The target is a bacterial PIN-family protein, the toxin component of a toxin-antitoxin system. Its binding site spans several helices and two loops, where aromatic and aliphatic side chains lie among charged ones. The binder is a nanobody, numbered sequentially along its chain rather than by an antibody scheme. All structures and binding effects described here are computed, and none was measured.

Target sequence: MVKEKMIFVIDTDIFLSGFIMSSYYPVRLIDYFSDERFVIALDDRIYFEYVSVLNSAGLGFEIRDVNYLLKFINETATFVTAGKLNIDLIYQSDLKFVEVAKSARVDAIITNNVEHFESARKVITVLTPKEAFKNLL

Starting nanobody: EVQLVESGGGLVQPGGSLRLSCAASGRTDSTGAMGWFRQAPGQEREFVALIKLITGRTDYSDSAKGRFTISRDNAKNTVYLQMNSLKPEDTGVYFCAAIRLRSSPFAYWGQGTQVTVSS

Modelled complex:
Amino acid sequence: MVKEKMIFVIDTDIFLSGFIMSSYYPVRLIDYFSDERFVIALDDRIYFEYVSVLNSAGLGFEIRDVNYLLKFINETATFVTAGKLNIDLIYQSDLKFVEVAKSARVDAIITNNVEHFESARKVITVLTPKEAFKNLL
Amino acid sequence: EVQLVESGGGLVQPGGSLRLSCAASGRTDSTGAMGWFRQAPGQEREFVALIKLITGRTDYSDSAKGRFTISRDNAKNTVYLQMNSLKPEDTGVYFCAAIRLRSSPFAYWGQGTQVTVSS
Repeated sequence: MVKEKMIFVIDTDIFLSGFIMSSYYPVRLIDYFSDERFVIALDDRIYFEYVSVLNSAGLGFEIRDVNYLLKFINETATFVTAGKLNIDLIYQSDLKFVEVAKSARVDAIITNNVEHFESARKVITVLTPKEAFKNLL
Repeated sequence: EVQLVESGGGLVQPGGSLRLSCAASGRTDSTGAMGWFRQAPGQEREFVALIKLITGRTDYSDSAKGRFTISRDNAKNTVYLQMNSLKPEDTGVYFCAAIRLRSSPFAYWGQGTQVTVSS
């Protein structure tokens, strides 16, 4: 039987904490992402935030390795044109994740900071990395 | 791909010490970070320590700070976890993990080594 893959919007801190190995469930999620067990949705705003964070000099990865990861993200992600939303968030810079998540009709936004997305819960599911991993089992 | 083999686990009394080793083999040339996670029975697997292999920078969980030291052997693809002042709550299976960015999968796990802190 063929199962549909889940689609997530991934908060940038999840990729960061997974790749720097600072948190267990983000590490499991990047493993599942690399095995294409779920699809991510993003737009150019989110992608360039990933580019900026992953190229940070403090992470200690070689440029060629970061470029390989960014190419993998670019090749496997679903890019959407996000519609605008009028939702008040604690940090309005996080609105792009909600706009993409709704436009792509994702299964969830994955974040360590679920409280930052509380008002978005009326339009989209928000999960911690642990909850997201459990849903992929 | 990358294989990780842990060793050094065992039974130790409270206040004792153990040194865990994690040897990486296979395609290790792009490994960016290695670290340790642990899992006690009925508990979630949790972060313990990491080392970034290019820079040597380390990070520790709050429970590990001041008692545990992660280090590496630059000539070998081996990472160590020195565990001092061990407590019964440190009991669990310790897993080595590695991140390699230029492959799929990105994350690799060892089979784990048991650490038991008991009288």

In the starting model, the nanobody's CDR3 loop lies across target F19 and reaches target D31, S34 and D65. CDR2 meets target M21, L59 and E62, while framework residues gather around target M21 and Y24.

The first variant carries G35->L in CDR1, where the glycine only grazes target M21. Predicted binding is weaker. The leucine variant cannot be placed on the target with confidence, so its contacts are unknown, but there may be too little room beside M21 for a branched side chain. The glycine stays.

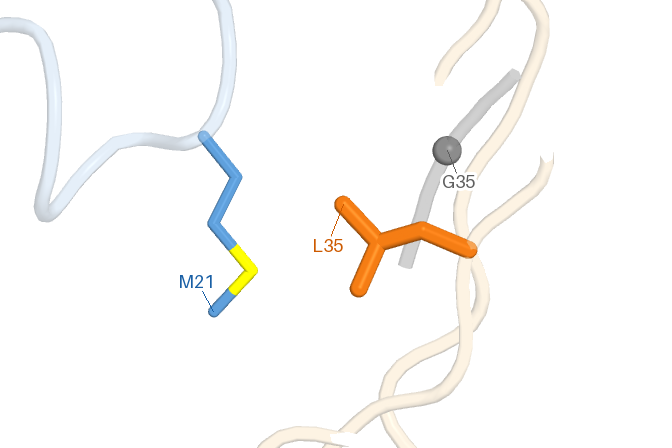
Binder edit G35->L beside target M21, with the old side chain in gray, the new one in orange and the target in blue. Only one of the repeated predictions is pictured each time, with dashes for its possible hydrogen bonds; the text follows the consensus of the predictions, so the two can differ.

F106->L changes a CDR3 residue that rests against target F19, S34, L69 and F72 and hydrogen-bonds to S34 through its backbone. Predicted affinity decreases relative to the starting design, and no reliable complex emerges. Leucine is still hydrophobic, which suggests that this patch also needs the breadth of an aromatic ring.

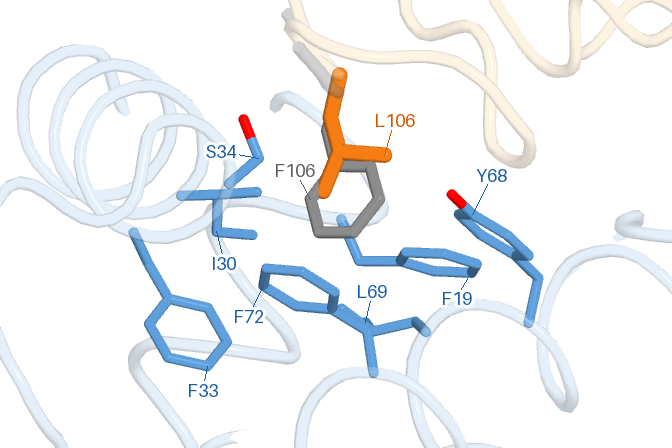
Binder edit F106->L among target F19, I30, F33, S34, Y68, L69 and F72.

In CDR2, R57->N replaces an arginine that has no persistent contact with the target. This variant is expected to be a stronger binder and becomes the best design so far. The asparagine makes no lasting contact either, although binder F106 now touches target Y68. The contacts at position 57 do not explain the gain.

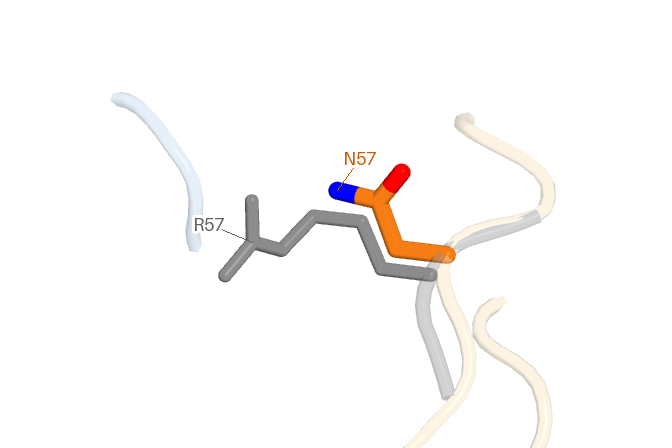
Binder edit R57->N, with no target residue near enough to be drawn.

With N57 in place, I54->N alters a CDR2 residue lying along target G60, F61 and E62. Predicted binding is much weaker, and the edit is dropped. The variant's position on the target is uncertain. Asparagine is close to isoleucine in size, so the likely cost is the loss of nonpolar surface against this loop.

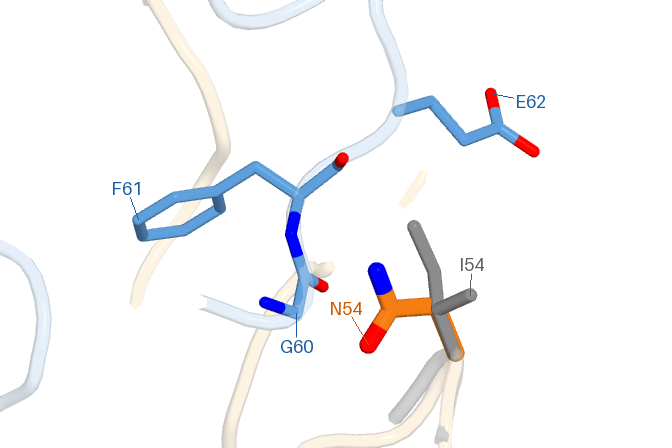
Binder edit I54->N beside target G60, F61 and E62.

A97->F puts an aromatic ring at the base of CDR3, where alanine just brushes target M21. The variant is expected to be a weaker binder than the best design so far. No dependable binding geometry is found. Phenylalanine often pairs well with methionine, but here it probably lacks the space.

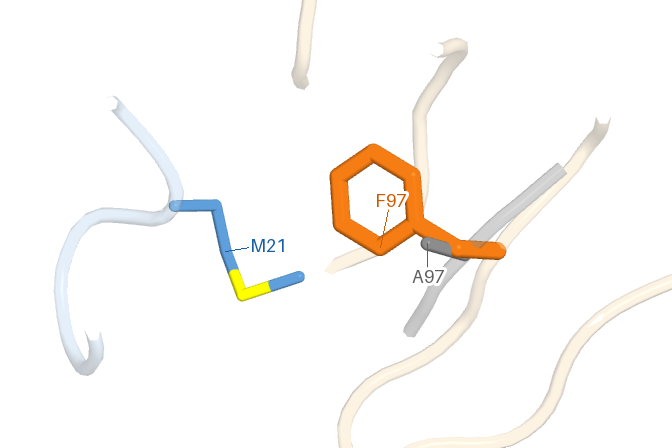
Binder edit A97->F beside target M21.

S103->T adds a methyl group to a CDR3 serine in marginal contact with target Y68. Predicted affinity decreases sharply, and the model does not settle on a complex. So faint a contact hardly accounts for the loss; branching next to the backbone may disturb the shape of the loop.

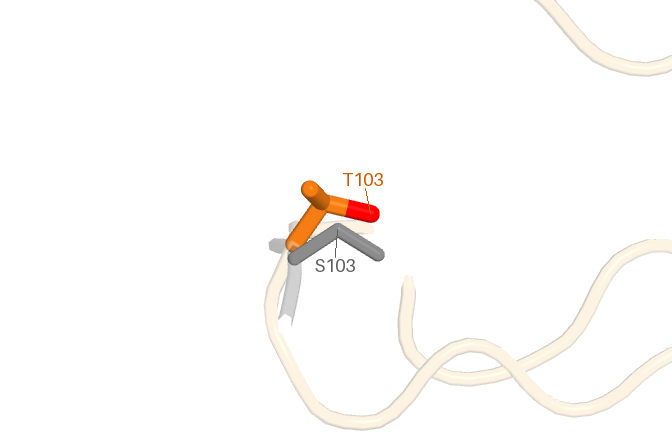
Binder edit S103->T, with no target residue within drawing distance.

A97->E returns to the alanine at the edge of target M21, this time with an acidic side chain. Predicted binding is far weaker, with no trustworthy placement of the variant. Both replacements at this position are larger than alanine, which points to crowding, and glutamate may pay the further cost of burying a charge.

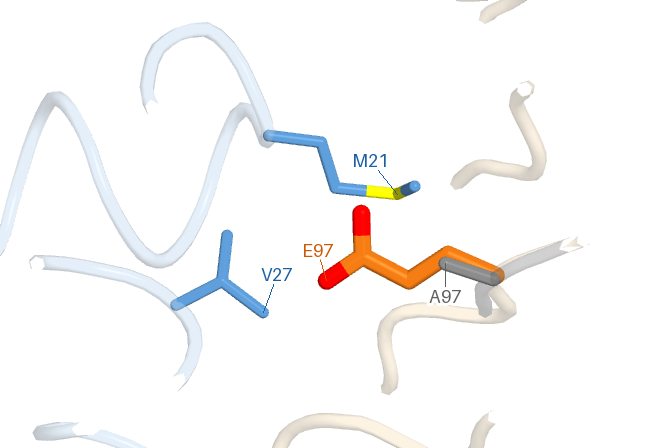
Binder edit A97->E near target M21 and V27.

A107->L enlarges a CDR3 residue that sits against target D31. The result is expected to be a much weaker binder. Its contacts cannot be assigned reliably, but a bulky nonpolar group could crowd the aspartate and screen it from water.

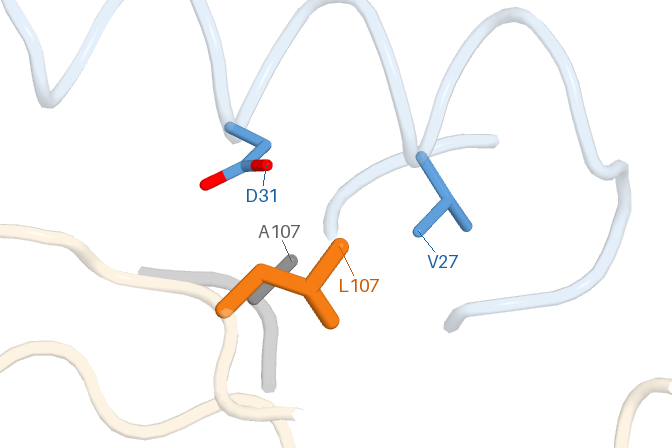
Binder edit A107->L near target V27 and D31.

R102->K exchanges one positive residue for another in CDR3. The arginine lies against target D65 and forms a salt bridge with it, close to the like charge of target R64. Predicted affinity decreases greatly, and the complex is poorly defined. Charge alone seems insufficient: arginine's flat guanidinium group offers a reach and a hydrogen-bonding geometry that lysine lacks.

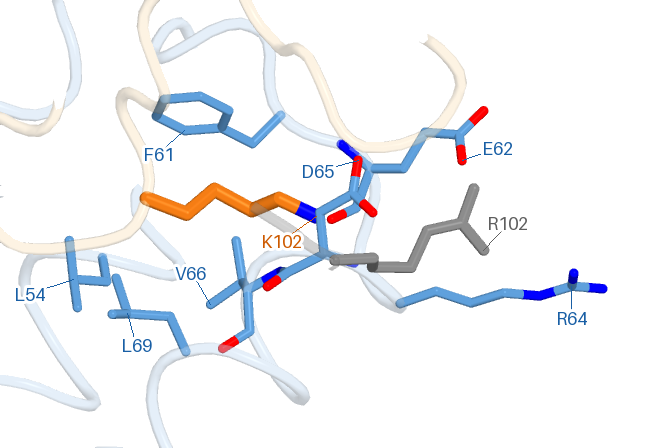
Binder edit R102->K with nearby target residues, including E62, R64 and D65.

A33->V adds two methyl groups to a CDR1 residue that already touches target M21. Predicted binding is much stronger than with R57->N alone. The valine keeps M21 and also reaches target I20 and F61, while binder I99 gains a contact with F61. It probably fills a small hydrophobic hollow between these target residues. The best design so far now carries V33 and N57.

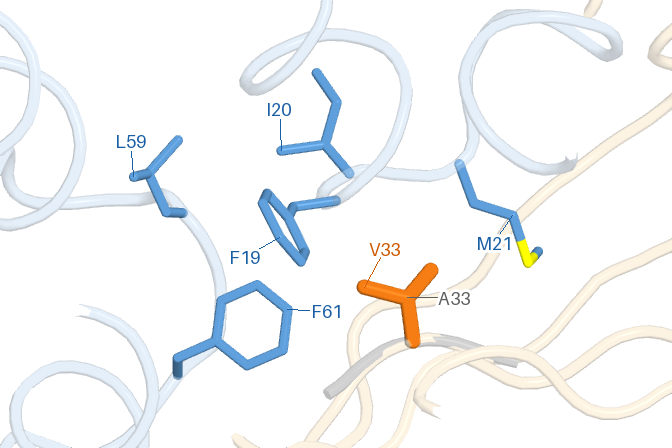
Binder edit A33->V among target F19, I20, M21, L59 and F61.

Nearby in CDR1, T31->I replaces a threonine that has no regular partner on the target. There is a large decrease in predicted affinity, and no convincing complex is obtained. The contacts offer no explanation, though the threonine's hydroxyl might help to shape or solvate the loop.

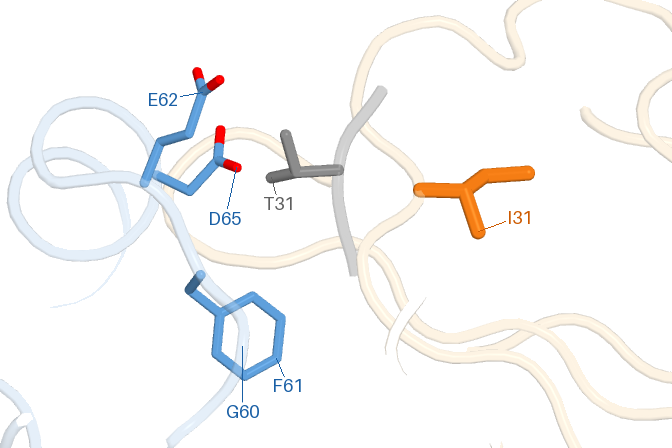
Binder edit T31->I near target G60, F61, E62 and D65.

K52->W changes a CDR2 lysine that hydrogen-bonds to the backbone of target G58 and lies against target L59 and G60. The variant is expected to be a far weaker binder. Where it would sit is unclear, but the large, rigid indole may not fit so close to the target's backbone.

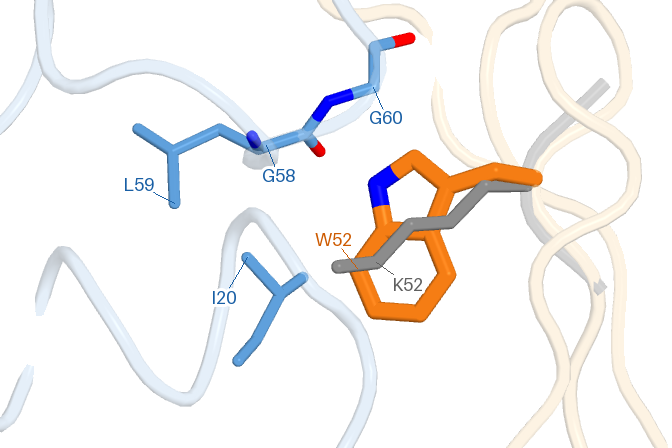
Binder edit K52->W near target I20, G58, L59 and G60.

F106->G removes the side chain from a residue that, in the best design so far, touches target F19, S34, Y68, L69 and F72. Predicted binding is much weaker, and the model gives no secure arrangement. Taken with the milder loss for leucine, this suggests that the patch needs to be well filled. Glycine may also loosen CDR3.

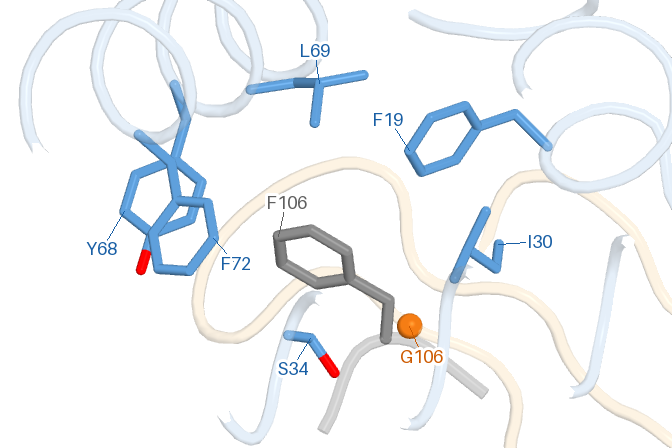
Binder edit F106->G among target F19, I30, S34, Y68, L69 and F72.

L101->S puts a small polar residue in place of a CDR3 leucine that nestles against target F19, F61 and D65. Predicted affinity decreases steeply. No new contacts can be read with confidence, but serine is unlikely to cover the two phenylalanine rings as leucine does.

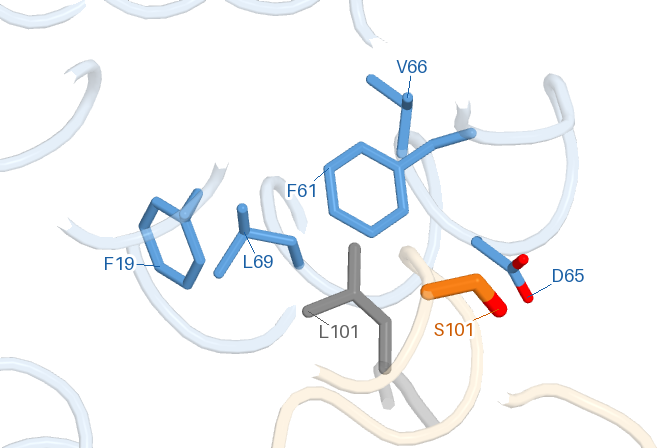
Binder edit L101->S among target F19, F61, D65, V66 and L69.

K52->V replaces the lysine beside target G58, L59 and G60 with a short, uncharged side chain. Predicted affinity increases, and the edit is kept. The valine touches only G60, giving up the hydrogen bond to G58. Elsewhere, binder S30 gains a hydrogen bond to target D65 and binder F106 reaches target I30, while binder A107 loses its packing against target D31. Given the tryptophan result, a compact residue here may let the neighboring loops settle more favorably.

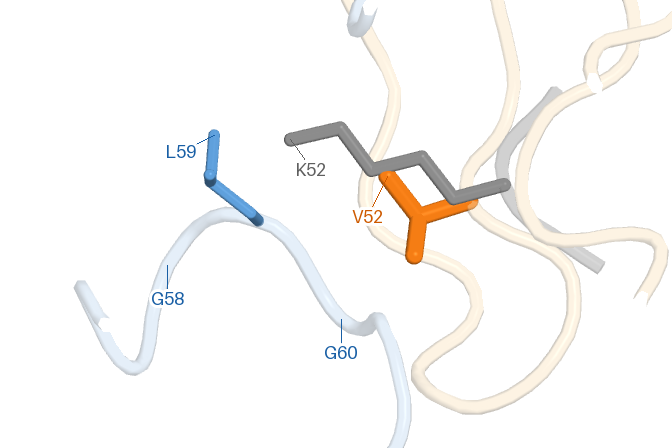
Binder edit K52->V beside target G58, L59 and G60.

The best design overall combines A33->V, K52->V and R57->N. It is expected to be a much stronger binder than the starting nanobody, and its interface is modelled with confidence.

Final nanobody: EVQLVESGGGLVQPGGSLRLSCAASGRTDSTGVMGWFRQAPGQEREFVALIVLITGNTDYSDSAKGRFTISRDNAKNTVYLQMNSLKPEDTGVYFCAAIRLRSSPFAYWGQGTQVTVSS

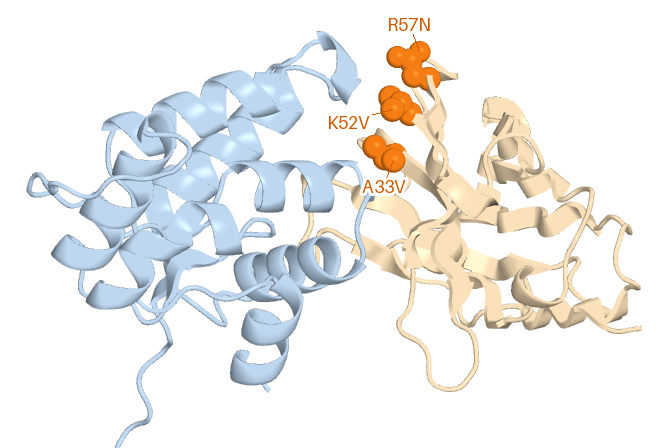
The whole final complex, with the target in pale blue, the binder in pale orange and the side chains that differ from the start as orange spheres.

Against this target, the predictions favor a closely fitted hydrophobic center. Binder position 106 does best with an aromatic ring against target F19, I30, L69 and F72, position 101 with leucine over target F19 and F61, and position 33 with valine against target I20, M21 and F61. Along the target loop from G60 to E62, a compact valine is favored at binder position 52 and a nonpolar isoleucine at 54. Arginine is preferred to lysine at binder position 102, opposite target D65, and asparagine to arginine at 57, for reasons the contacts do not reveal.

Other modelled contacts remain untested by edits. Binder I99 covers target F19 and M21, binder F37, R45 and W109 surround target Y24, binder S104 hydrogen-bonds to the backbone of target S34, and binder E44 forms a salt bridge with target K130.

On the binder, the predictions disfavor shrinking F106, placing small polar residues at 54 or 101, and putting a large ring at 52. They favor leaving G35, A97 and A107 small and retaining T31 and S103, since a residue with little target contact does not necessarily have room to grow.